User: How does a small helical protein grip a surface crowded with aspartates and glutamates, with only scattered greasy patches? Burying those charges is costly unless they find partners. The target is alpha N-terminal protein methyltransferase 1 from Suessiales.

Target sequence: MGKKPHRSQKVKRPLVQPRPATLGQRVRELGQDIRGVDDSGREYRSLSELWLLQGQQRDKFYKVNENWWVKGYEGRVSLEGTMIGDEASQEDVQHSQDFLRKALEGMPDDPCSALDCGAGIGRVTKAVLLPAVAGSVTLVDQSERWLETAKKYLEHEADRCHFIHCRLETYQPSSSFDIIWIQWTLQYLTDEDVVHLLQNLSAGLTPQGVIVLKENNMSQDSFSFHMDTPGKEGRFDMTRSPKHLHVLVELAGLRVIHMELWDECSCWVLRCLSEEVPEIAPDVPGQGQ

Starting minibinder: SRVDEVIDEVRRFLRRRGNDNEKALAVLRARFERFDALLANPGSTYLALFFVADRIKRQLRSLGFSNEDIARKLRYVISGHPGNISRYDFLLR

The predicted pose of the binder on its target:
Amino acid sequence: MGKKPHRSQKVKRPLVQPRPATLGQRVRELGQDIRGVDDSGREYRSLSELWLLQGQQRDKFYKVNENWWVKGYEGRVSLEGTMIGDEASQEDVQHSQDFLRKALEGMPDDPCSALDCGAGIGRVTKAVLLPAVAGSVTLVDQSERWLETAKKYLEHEADRCHFIHCRLETYQPSSSFDIIWIQWTLQYLTDEDVVHLLQNLSAGLTPQGVIVLKENNMSQDSFSFHMDTPGKEGRFDMTRSPKHLHVLVELAGLRVIHMELWDECSCWVLRCLSEEVPEIAPDVPGQGQ
Amino acid sequence: SRVDEVIDEVRRFLRRRGNDNEKALAVLRARFERFDALLANPGSTYLALFFVADRIKRQLRSLGFSNEDIARKLRYVISGHPGNISRYDFLLR
């Protein structure tokens, strides 16, 4: 009974292979239990609902953020570096140094290069990344003024630093890194842009490379995210629980090697390590035409 | 509690402006309760206090409160705990 019969069937064409799930389908499937709230108390019942709103308002959100950083910077040299204060910064640096050491366990070769993604003034570059790599650190940030401040802040390490002014949602690495560090950066991006950024950064990893992610966490159990609703003077900012971030990491095709909670942060080690599990394949352009 | 008093003050402010938004108040209360819990815990980091306070400030600003009013509300909750209040001045900037 096992023959395709065989041609006993008048099969006019080959068996139809299942089409790969679209990004929207994956968001619906993986995000159906991701619920959240915003500052006005509006609730979001799924990730699809959130993505619809974010897609409609993306350019507004990014414009508000651009204006916010300009106003907040108004003549200040290191606004980002002073927002958390010296004591909090020392706490963060100490934890980041220890966490990076854990992330590098089992790495076959000593790390040579790092990317500080959303680097600001380069606080993490100076205290965490430059001490950890033998070679150089590349700093990417969307704010030209922050990078100008970073060049001054890092002037004694200038021969080891490279600075890239680029919007993060469009950034594509032109070289490969053993360490890609992302900290308190994803909160300013829509979910879809987070996925795209992670995909682009994954392509910038060396074979042994890791992405280290450190982001604010949610402390409320009933919601998986909180989205600040930009007022006239506010900025777009989004706090994502580990459950929510895990969905975005999975959508980006990255593997979680390790995750831990530290204080009000979730801290992640990610690899582009595929077990040859099929990725979502795009539809072939023009095929159905 | 001091959190209750602050939330009641915010509710009255919103009601005078015709903004009966108990859902926004619930979000704000949860943030203030987290902030109060962190203040009561001697193991809390400056970083945790900063992030929760920053979220409170941004929400209150979006609701129409001035920076002065926001700082006063945060200071009122901070002063409900033993210790040197000036230690937390970085939260009020």
């Amino acid at each position: 009974m096992g023959k395709k019969p065989h041609r006993s069937q008048k099969v006019k064409r080959p068996l139809v292979q299942p089409r790969p799930a679209t990004l929207g389908q994956r968001v619906r499937e993986l995000g159906q239990d991701i619920r959240g709230v915003d500052d006005s108390g509006r609730e979001y019942r799924s990730l699809s609902e959130l993505w619809l709103l974010q897609g409609q308002q993306r350019d507004k959100f990014y414009k508000v953020n651009e204006n916010w950083w300009v106003k907040g910077y108004e003549g200040r040299v290191s606004l980002e570096g002073t927002m958390i204060g010296d004591e909090a910064s020392q706490e963060d640096v100490q934890h980041s140094q220890d966490f990076l050491r854990k992330a590098l366990e089992g790495m076959p070769d000593d790390p040579c290069s790092a990317l500080d993604c959303g680097a600001g003034i380069g606080r993490v570059t100076k205290a965490v990344l430059l001490p950890a790599v033998a070679g150089s650190v590349t700093l990417v940030d969307q704010s030209e003024r922050w990078l100008e401040t970073a060049k001054k802040y890092l002037e004694h390490e200038a021969d080891r630093c490279h600075f890239i002014h680029c919007r993060l949602e469009t950034y594509q690495p032109s070289s490969s890194f053993d360490i890609i560090w992302i900290q308190w950066t994803l909160q300013y991006l829509t979910d879809e842009d987070v996925v795209h950024l992670l995909q682009n950064l994954s392509a910038g990893l060396t074979p042994q490379g890791v992405i280290v992610l450190k982001e604010n966490n949610m402390s409320q159990d009933s919601f998986s995210f909180h989205m600040d609703t930009p007022g006239k003077e506010g900025r777009f900012d989004m706090t994502r629980s580990p459950k929510h971030l895990h969905v975005l990491v999975e959508l980006a095709g990255l593997r979680v090697i390790h995750m831990e909670l530290w204080d009000e942060c979730s801290c992640w080690v990610l690899r582009c390590l595929s077990e040859e599990v099929p990725e979502i394949a795009p539809d072939v352009p023009g095929q159905g035409q | 509690s001091r959190v209750d008093e602050v939330i009641d003050e915010v509710r009255r402010f919103l009601r005078r402006r015709g903004n009966d938004n108990e859902k926004a108040l619930a979000v704000l209360r949860a943030r203030f309760e987290r902030f109060d819990a962190l203040l009561a815990n001697p193991g809390s980091t400056y970083l945790a206090l900063f992030f929760v306070a920053d979220r409170i400030k941004r929400q209150l600003r979006s609701l129409g409160f001035s920076n002065e009013d926001i700082a006063r509300k945060l200071r009122y909750v901070i002063s409900g705990h033993p210790g040197n209040i000036s230690r937390y001045d970085f939260l009020l900037r």

Model: It has to balance hydrogen bonds, charge pairing and nonpolar fit. All structures and binding changes here are computed, and none is confirmed by measurement.

User: Binder Asn21 hydrogen-bonds to the backbone of target Ser40, and binder Ala24 rests against that serine. Weaker or stronger with Asn21→Phe/Ala24→Gln?

Model: Far weaker, as predicted, with no reliable placement on the target. Phenylalanine's side chain cannot make that hydrogen bond, and glutamine may be too long for the gap. The starting design remains the running best.

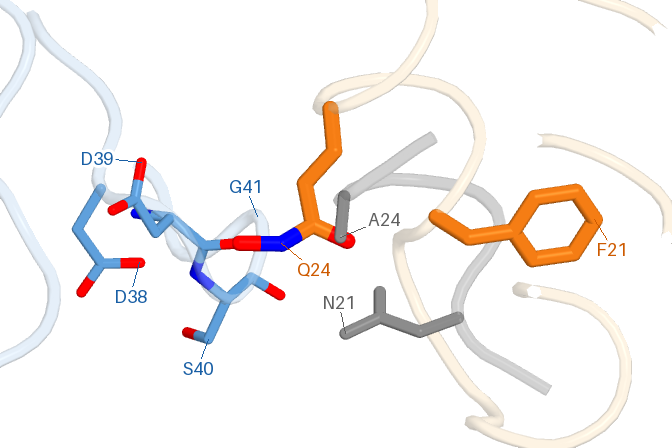
Asn21→Phe/Ala24→Gln near target Asp39, Ser40 and Gly41, with old side chains gray, new ones orange and target residues blue. The close-ups each come from a single predicted structure, whose polar contacts are dashed; the description keeps to bonds found in a majority of the models.

User: In the binder's third helix, Ala48 grazes target Asp263 and Glu264, Phe50 contacts target Met83 and Ile84, and Asp54 pairs with target Arg235. Would Ala48→His/Phe50→Leu/Asp54→Ile help or hurt?

Model: It is predicted to hurt badly, leaving no trustworthy binding geometry. Isoleucine cannot form the salt bridge and histidine may crowd the acidic loop, but the swaps cannot be judged separately.

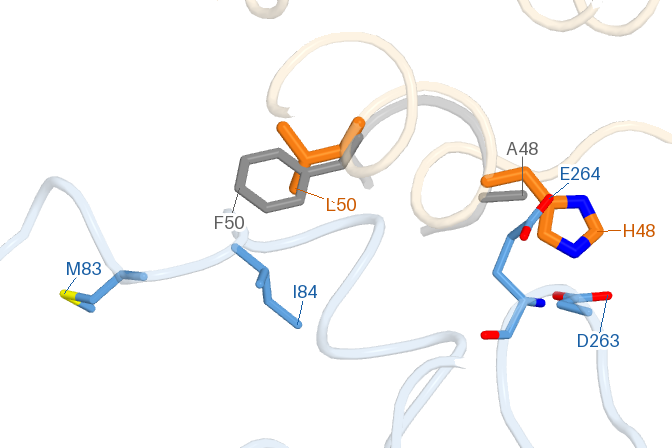
Ala48→His and Phe50→Leu beside target Met83, Ile84, Asp263 and Glu264.

User: Binder Tyr46, starting that helix, lies against target Glu87, Ala88 and Glu91. Binder Phe90 brushes target Ile84. Is Tyr46→Phe/Phe90→Gln bad news for binding?

Model: No, good news: predicted binding rises, and this becomes the running best. Phe46 keeps target Glu87 and Ala88 and the backbone hydrogen bond to Glu91, so the hydroxyl looks dispensable. Gln90 has no steady partner. Binder Thr45 gains contact with target Trp262 and a backbone hydrogen bond to Asp263, suggesting better seating, though either swap could be responsible.

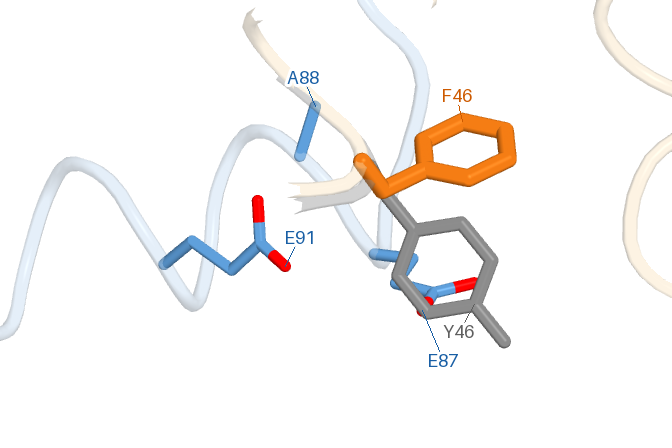
Tyr46→Phe against target Glu87, Ala88 and Glu91.

User: Binder Leu47 touches target Ile84, Ala88, Trp184 and Trp262, while binder Phe51 touches target Ile84, Trp184 and Asn216. Does Leu47→Val/Phe51→Leu weaken or strengthen binding?

Model: It strengthens predicted binding, and both swaps join the running best. Val47 gives up target Ile84 but keeps Ala88 and both tryptophans, and now nestles against Glu91 and Asp92. Leu51 meets target Asn216 and Glu264. Smaller nonpolar side chains may let the helix settle closer.

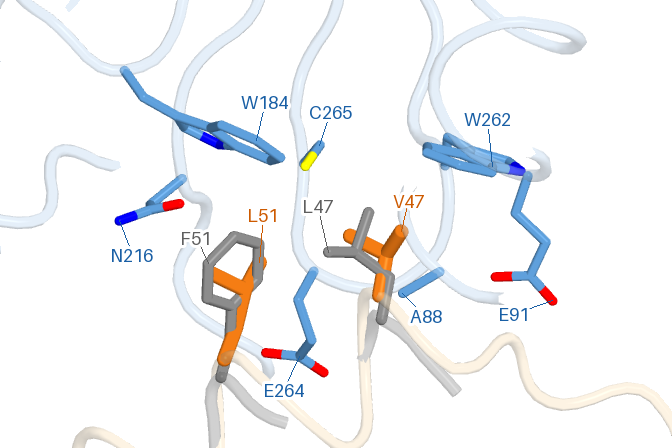
Leu47→Val/Phe51→Leu among target Ala88, Glu91, Trp184, Asn216, Trp262 and Glu264.

User: Binder Phe50 leans on target Met83 and Ile84, whereas binder Gly83 and Tyr88 have no lasting target contact. Verdict on Phe50→Val/Gly83→Ile/Tyr88→Ala?

Model: Beneficial in the prediction, making this the running best. Val50 retains only target Ile84, and Ile83 and Ala88 of the binder stay off the interface. In the binder's fifth helix, Arg87 now contacts target Glu87 and Gln90 hydrogen-bonds to it. Trimming the rings perhaps lets that helix approach, but no swap is isolated.

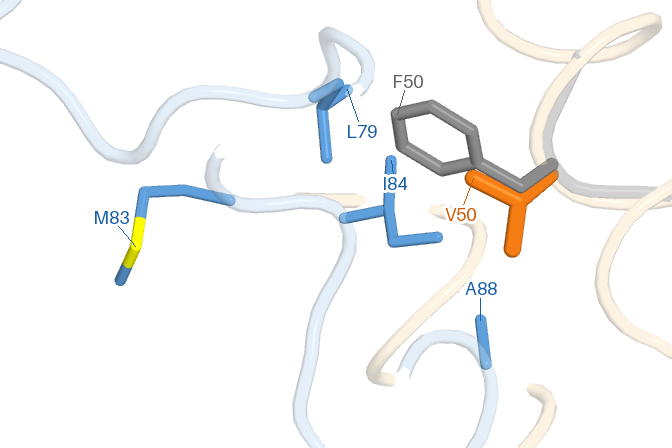
Phe50→Val near target Leu79, Met83, Ile84 and Ala88.

User: Binder Gln90 has that hydrogen bond to target Glu87, and binder Arg93, at the chain's end, has no steady contact. Is the Gln90→Glu/Arg93→Asn variant predicted to be the better binder?

Model: No, it is predicted to be comparable, so the running best stands. Glu90 touches target Gly85 and hydrogen-bonds to the backbone of target Glu87 and Ala88, but sits near Glu87's like charge. Gain and repulsion plausibly cancel. Asn93 stays unengaged.

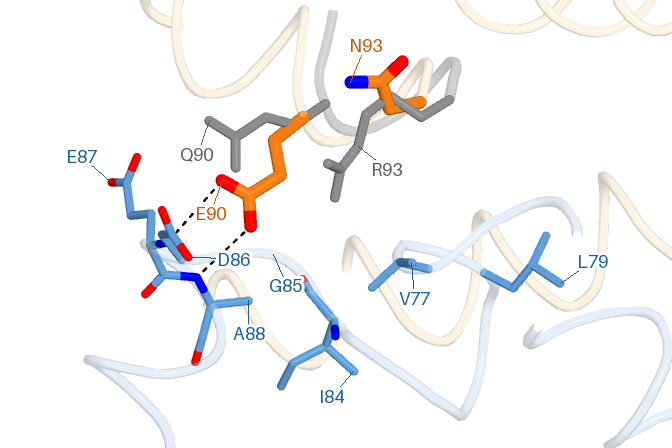
Gln90→Glu/Arg93→Asn with target Gly85, Asp86, Glu87 and Ala88.

User: Binder Leu38 skims target Glu264, and binder Arg87 forms a salt bridge with target Glu87. Is binding weaker or stronger with Leu38→Val/Arg87→Glu?

Model: Weaker, by prediction, so neither is kept. Val38 still skims the same residue, while the binder's new glutamate loses touch with the target. Turning an attractive pair into like charges is the likelier cause.

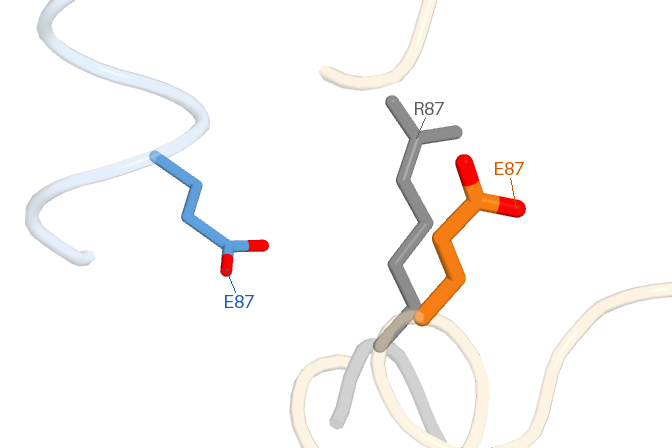
Arg87→Glu on the binder, with target Glu87.

User: In the running best, binder Val50 sits against target Ile84, binder Leu51 against target Trp184, and binder Arg93 is free. Would Val50→Pro/Leu51→Ser/Arg93→Lys help or hurt?

Model: Hurt, and by a large predicted margin. Pro50 and Ser51 only graze the target, Lys93 stays free, and binder Thr45 loses target Glu91 and Trp262, despite new backbone bonds from its neighbors to target Asp263. Proline probably strains the helix, and serine is too small and polar to cover a tryptophan.

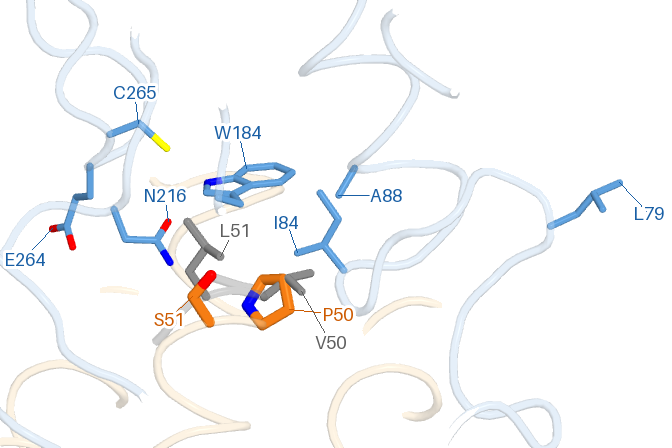
Val50→Pro/Leu51→Ser near target Ile84, Trp184 and Asn216.

User: Binder Lys23 touches target Gly41. Binder Thr45, in a loop, contacts target Glu91 and Trp262 and hydrogen-bonds to Asp263. Binder Arg58 pairs with target Asp237, close to the like-charged Arg235. Is Lys23→His/Thr45→Asn/Arg58→Glu bad news?

Model: Yes, predicted binding suffers. His23 keeps its contact, and Asn45 keeps the hydrogen bonds but loses target Glu91. Glu58 trades target Asp237 for a salt bridge with Arg235. That new pairing apparently cannot offset the losses, perhaps because the wider surface is acidic.

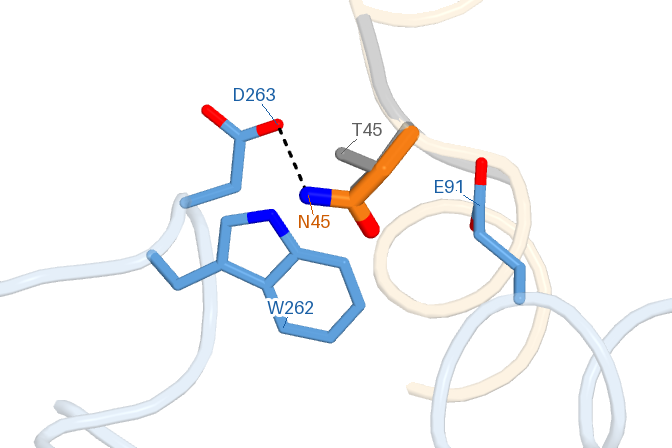
Thr45→Asn beside target Glu91, Trp262 and Asp263.

User: Binder Arg34 pairs with target Glu264, Arg55 lightly touches target Thr239, and Arg58 pairs with target Asp237. Does Arg34→Asp/Arg55→Lys/Arg58→Pro weaken or strengthen binding?

Model: It is predicted to weaken it greatly, and no dependable complex emerges. Aspartate would face a like charge, while proline gives up a salt bridge and may kink the helix. The conservative lysine seems least suspect.

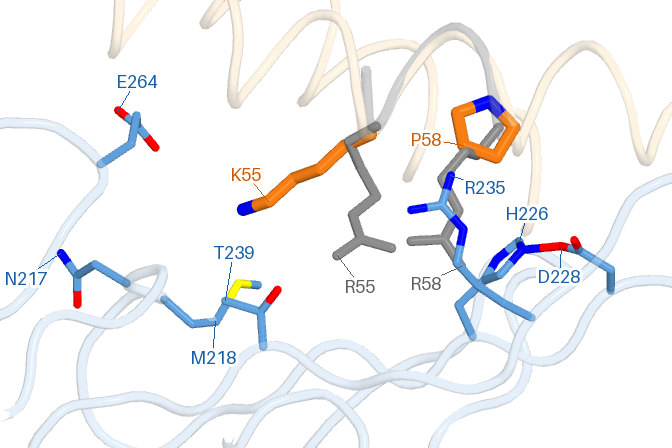
Arg55→Lys and Arg58→Pro, laid onto the earlier design's pose, near target Asp228, Arg235 and Thr239.

User: Binder Thr45 lies against target Glu91 and Trp262 while bonding to Asp263, and binder Arg55 brushes target Thr239. What is the verdict on Thr45→His/Arg55→Asn?

Model: Detrimental, as modelled. His45 preserves those contacts and adds a hydrogen bond to target Trp262, while Asn55 grazes target Asp228, so the contacts do not explain the drop. Losing a positive charge near an acidic surface might contribute.

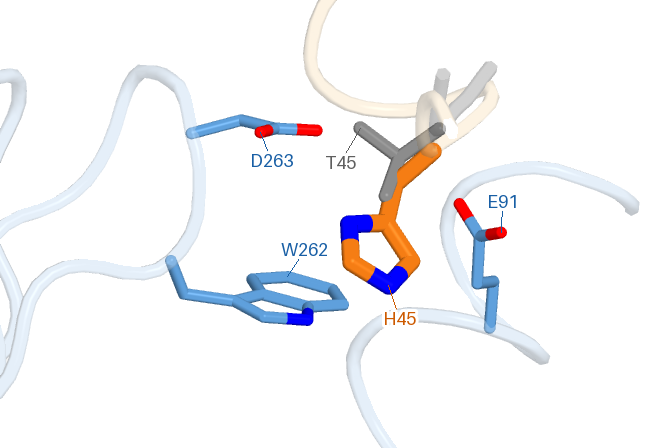
Thr45→His with target Glu91, Trp262 and Asp263.

User: Binder Arg31 now only brushes target Asp39, Arg58 pairs with target Asp237, and Gln59 hydrogen-bonds to the backbone of target Asp39. Is Arg31→Val/Arg58→Gln/Gln59→Tyr predicted to bind better?

Model: No, it is predicted to be far worse, with its position on the target unresolved. Stripping positive charge from a face that meets aspartates is a plausible reason, though tyrosine's bulk may also matter.

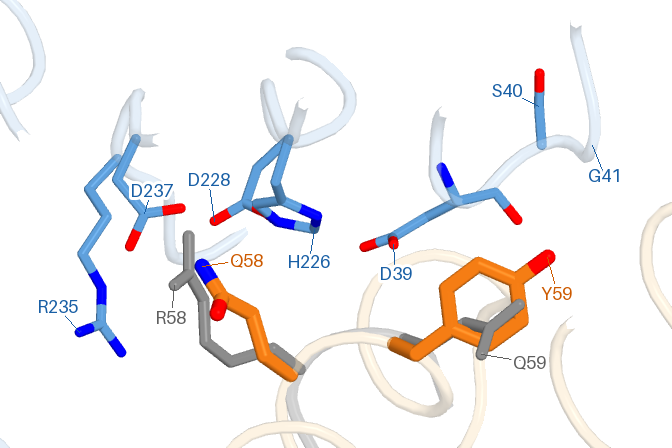
Arg58→Gln and Gln59→Tyr, laid onto the earlier design's pose, near target Asp39, Arg235 and Asp237.

User: Binder Ser44 makes glancing contact with target Asp263, and binder Phe46 covers target Glu87 and Ala88. Weaker or stronger with Ser44→Asp/Phe46→Asn?

Model: Much weaker, the prediction says. Asp44 makes no steady contact, and Asn46 keeps the backbone bond to target Glu91 but leaves Glu87. Binder Thr45 and Arg87 lose contacts too. The ring probably supplies surface that asparagine cannot, and aspartate may be repelled by target Asp263.

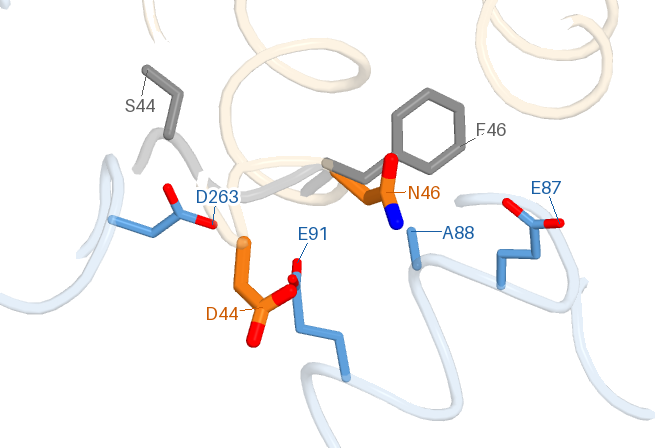
Ser44→Asp/Phe46→Asn near target Glu87, Ala88, Glu91 and Asp263.

User: Binder Val47 sits among target Ala88, Glu91, Asp92, Trp184 and Trp262. Binder Ala48 meets target Asp263 and Glu264, and Gln59 bonds to target Asp39. Would Val47→Phe/Ala48→Ser/Gln59→Tyr help or hurt?

Model: It is expected to hurt severely. Phe47 reaches target Ile84 and Cys265 but loses Ala88. Ser48 hydrogen-bonds to target Asp263 but leaves Glu264, and Tyr59 keeps its predecessor's contacts. Despite the new contacts, the ring may overfill a hollow that suits valine.

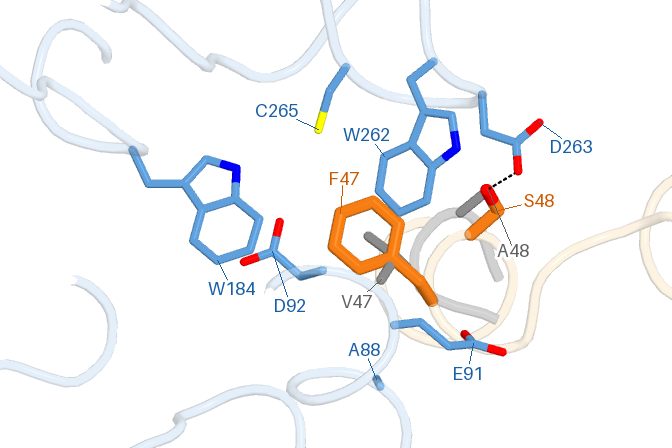
Val47→Phe and Ala48→Ser among target Ala88, Glu91, Trp184, Trp262, Asp263 and Cys265.

User: Binder Ser62 grazes target Asp39, binder Arg87 pairs with target Glu87, and binder Arg93 is free. Is Ser62→Lys/Arg87→Met/Arg93→His bad news for binding?

Model: Yes, predicted binding falls sharply, and the binder docks differently. Lys62 now lies against target Trp184, with a backbone hydrogen bond to target Gly85, while Met87 and His93 have no steady partners. Losing the salt bridge may help unseat the original arrangement.

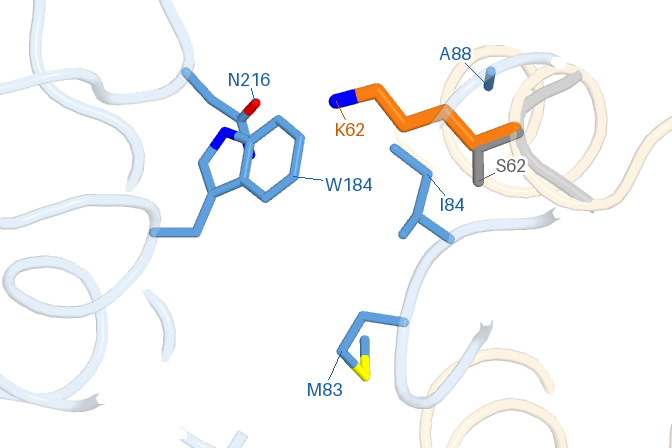
Ser62→Lys, with the old binder laid onto the new pose, near target Met83, Ile84 and Trp184.

User: Which design is best overall?

Model: The one carrying Tyr46→Phe/Leu47→Val/Phe50→Val/Phe51→Leu/Gly83→Ile/Tyr88→Ala/Phe90→Gln. It is predicted to bind far better than the start, with a confidently modelled interface.

Final sequence: SRVDEVIDEVRRFLRRRGNDNEKALAVLRARFERFDALLANPGSTFVALVLVADRIKRQLRSLGFSNEDIARKLRYVISGHPINISRADQLLR

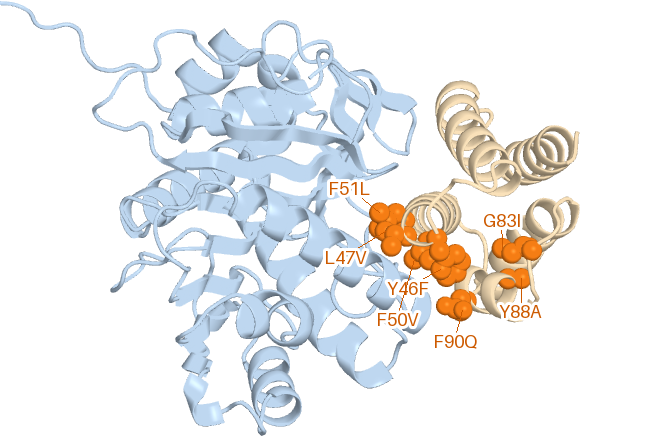
The whole final complex, target pale blue and binder pale orange, with side chains that differ from the start as orange spheres.

User: What does this target want from a binder?

Model: The predictions favor a compact nonpolar core at the start of the binder's third helix: a ring at 46 over target Glu87 and Ala88, valine at 47 against target Trp184 and Trp262, alanine at 48, and modest aliphatic side chains at 50 and 51 for target Ile84 and Trp184. Binder Thr45 bonds to target Asp263, and the backbone at 46 and 47 satisfies target Glu91.

Around that core, they favor binder arginines at 34, 58 and 87, facing target Glu264, Asp237 and Glu87. Binder Asn21 and Gln59 supply hydrogen bonds to the target backbone at Ser40 and Asp39, with a small residue at 24.

Since every variant combines swaps, single-position lessons are inferences. Still, the predictions argue against replacing those arginines, putting proline in the binding helix, adding bulk at 24, 47 or 48, or making the core polar.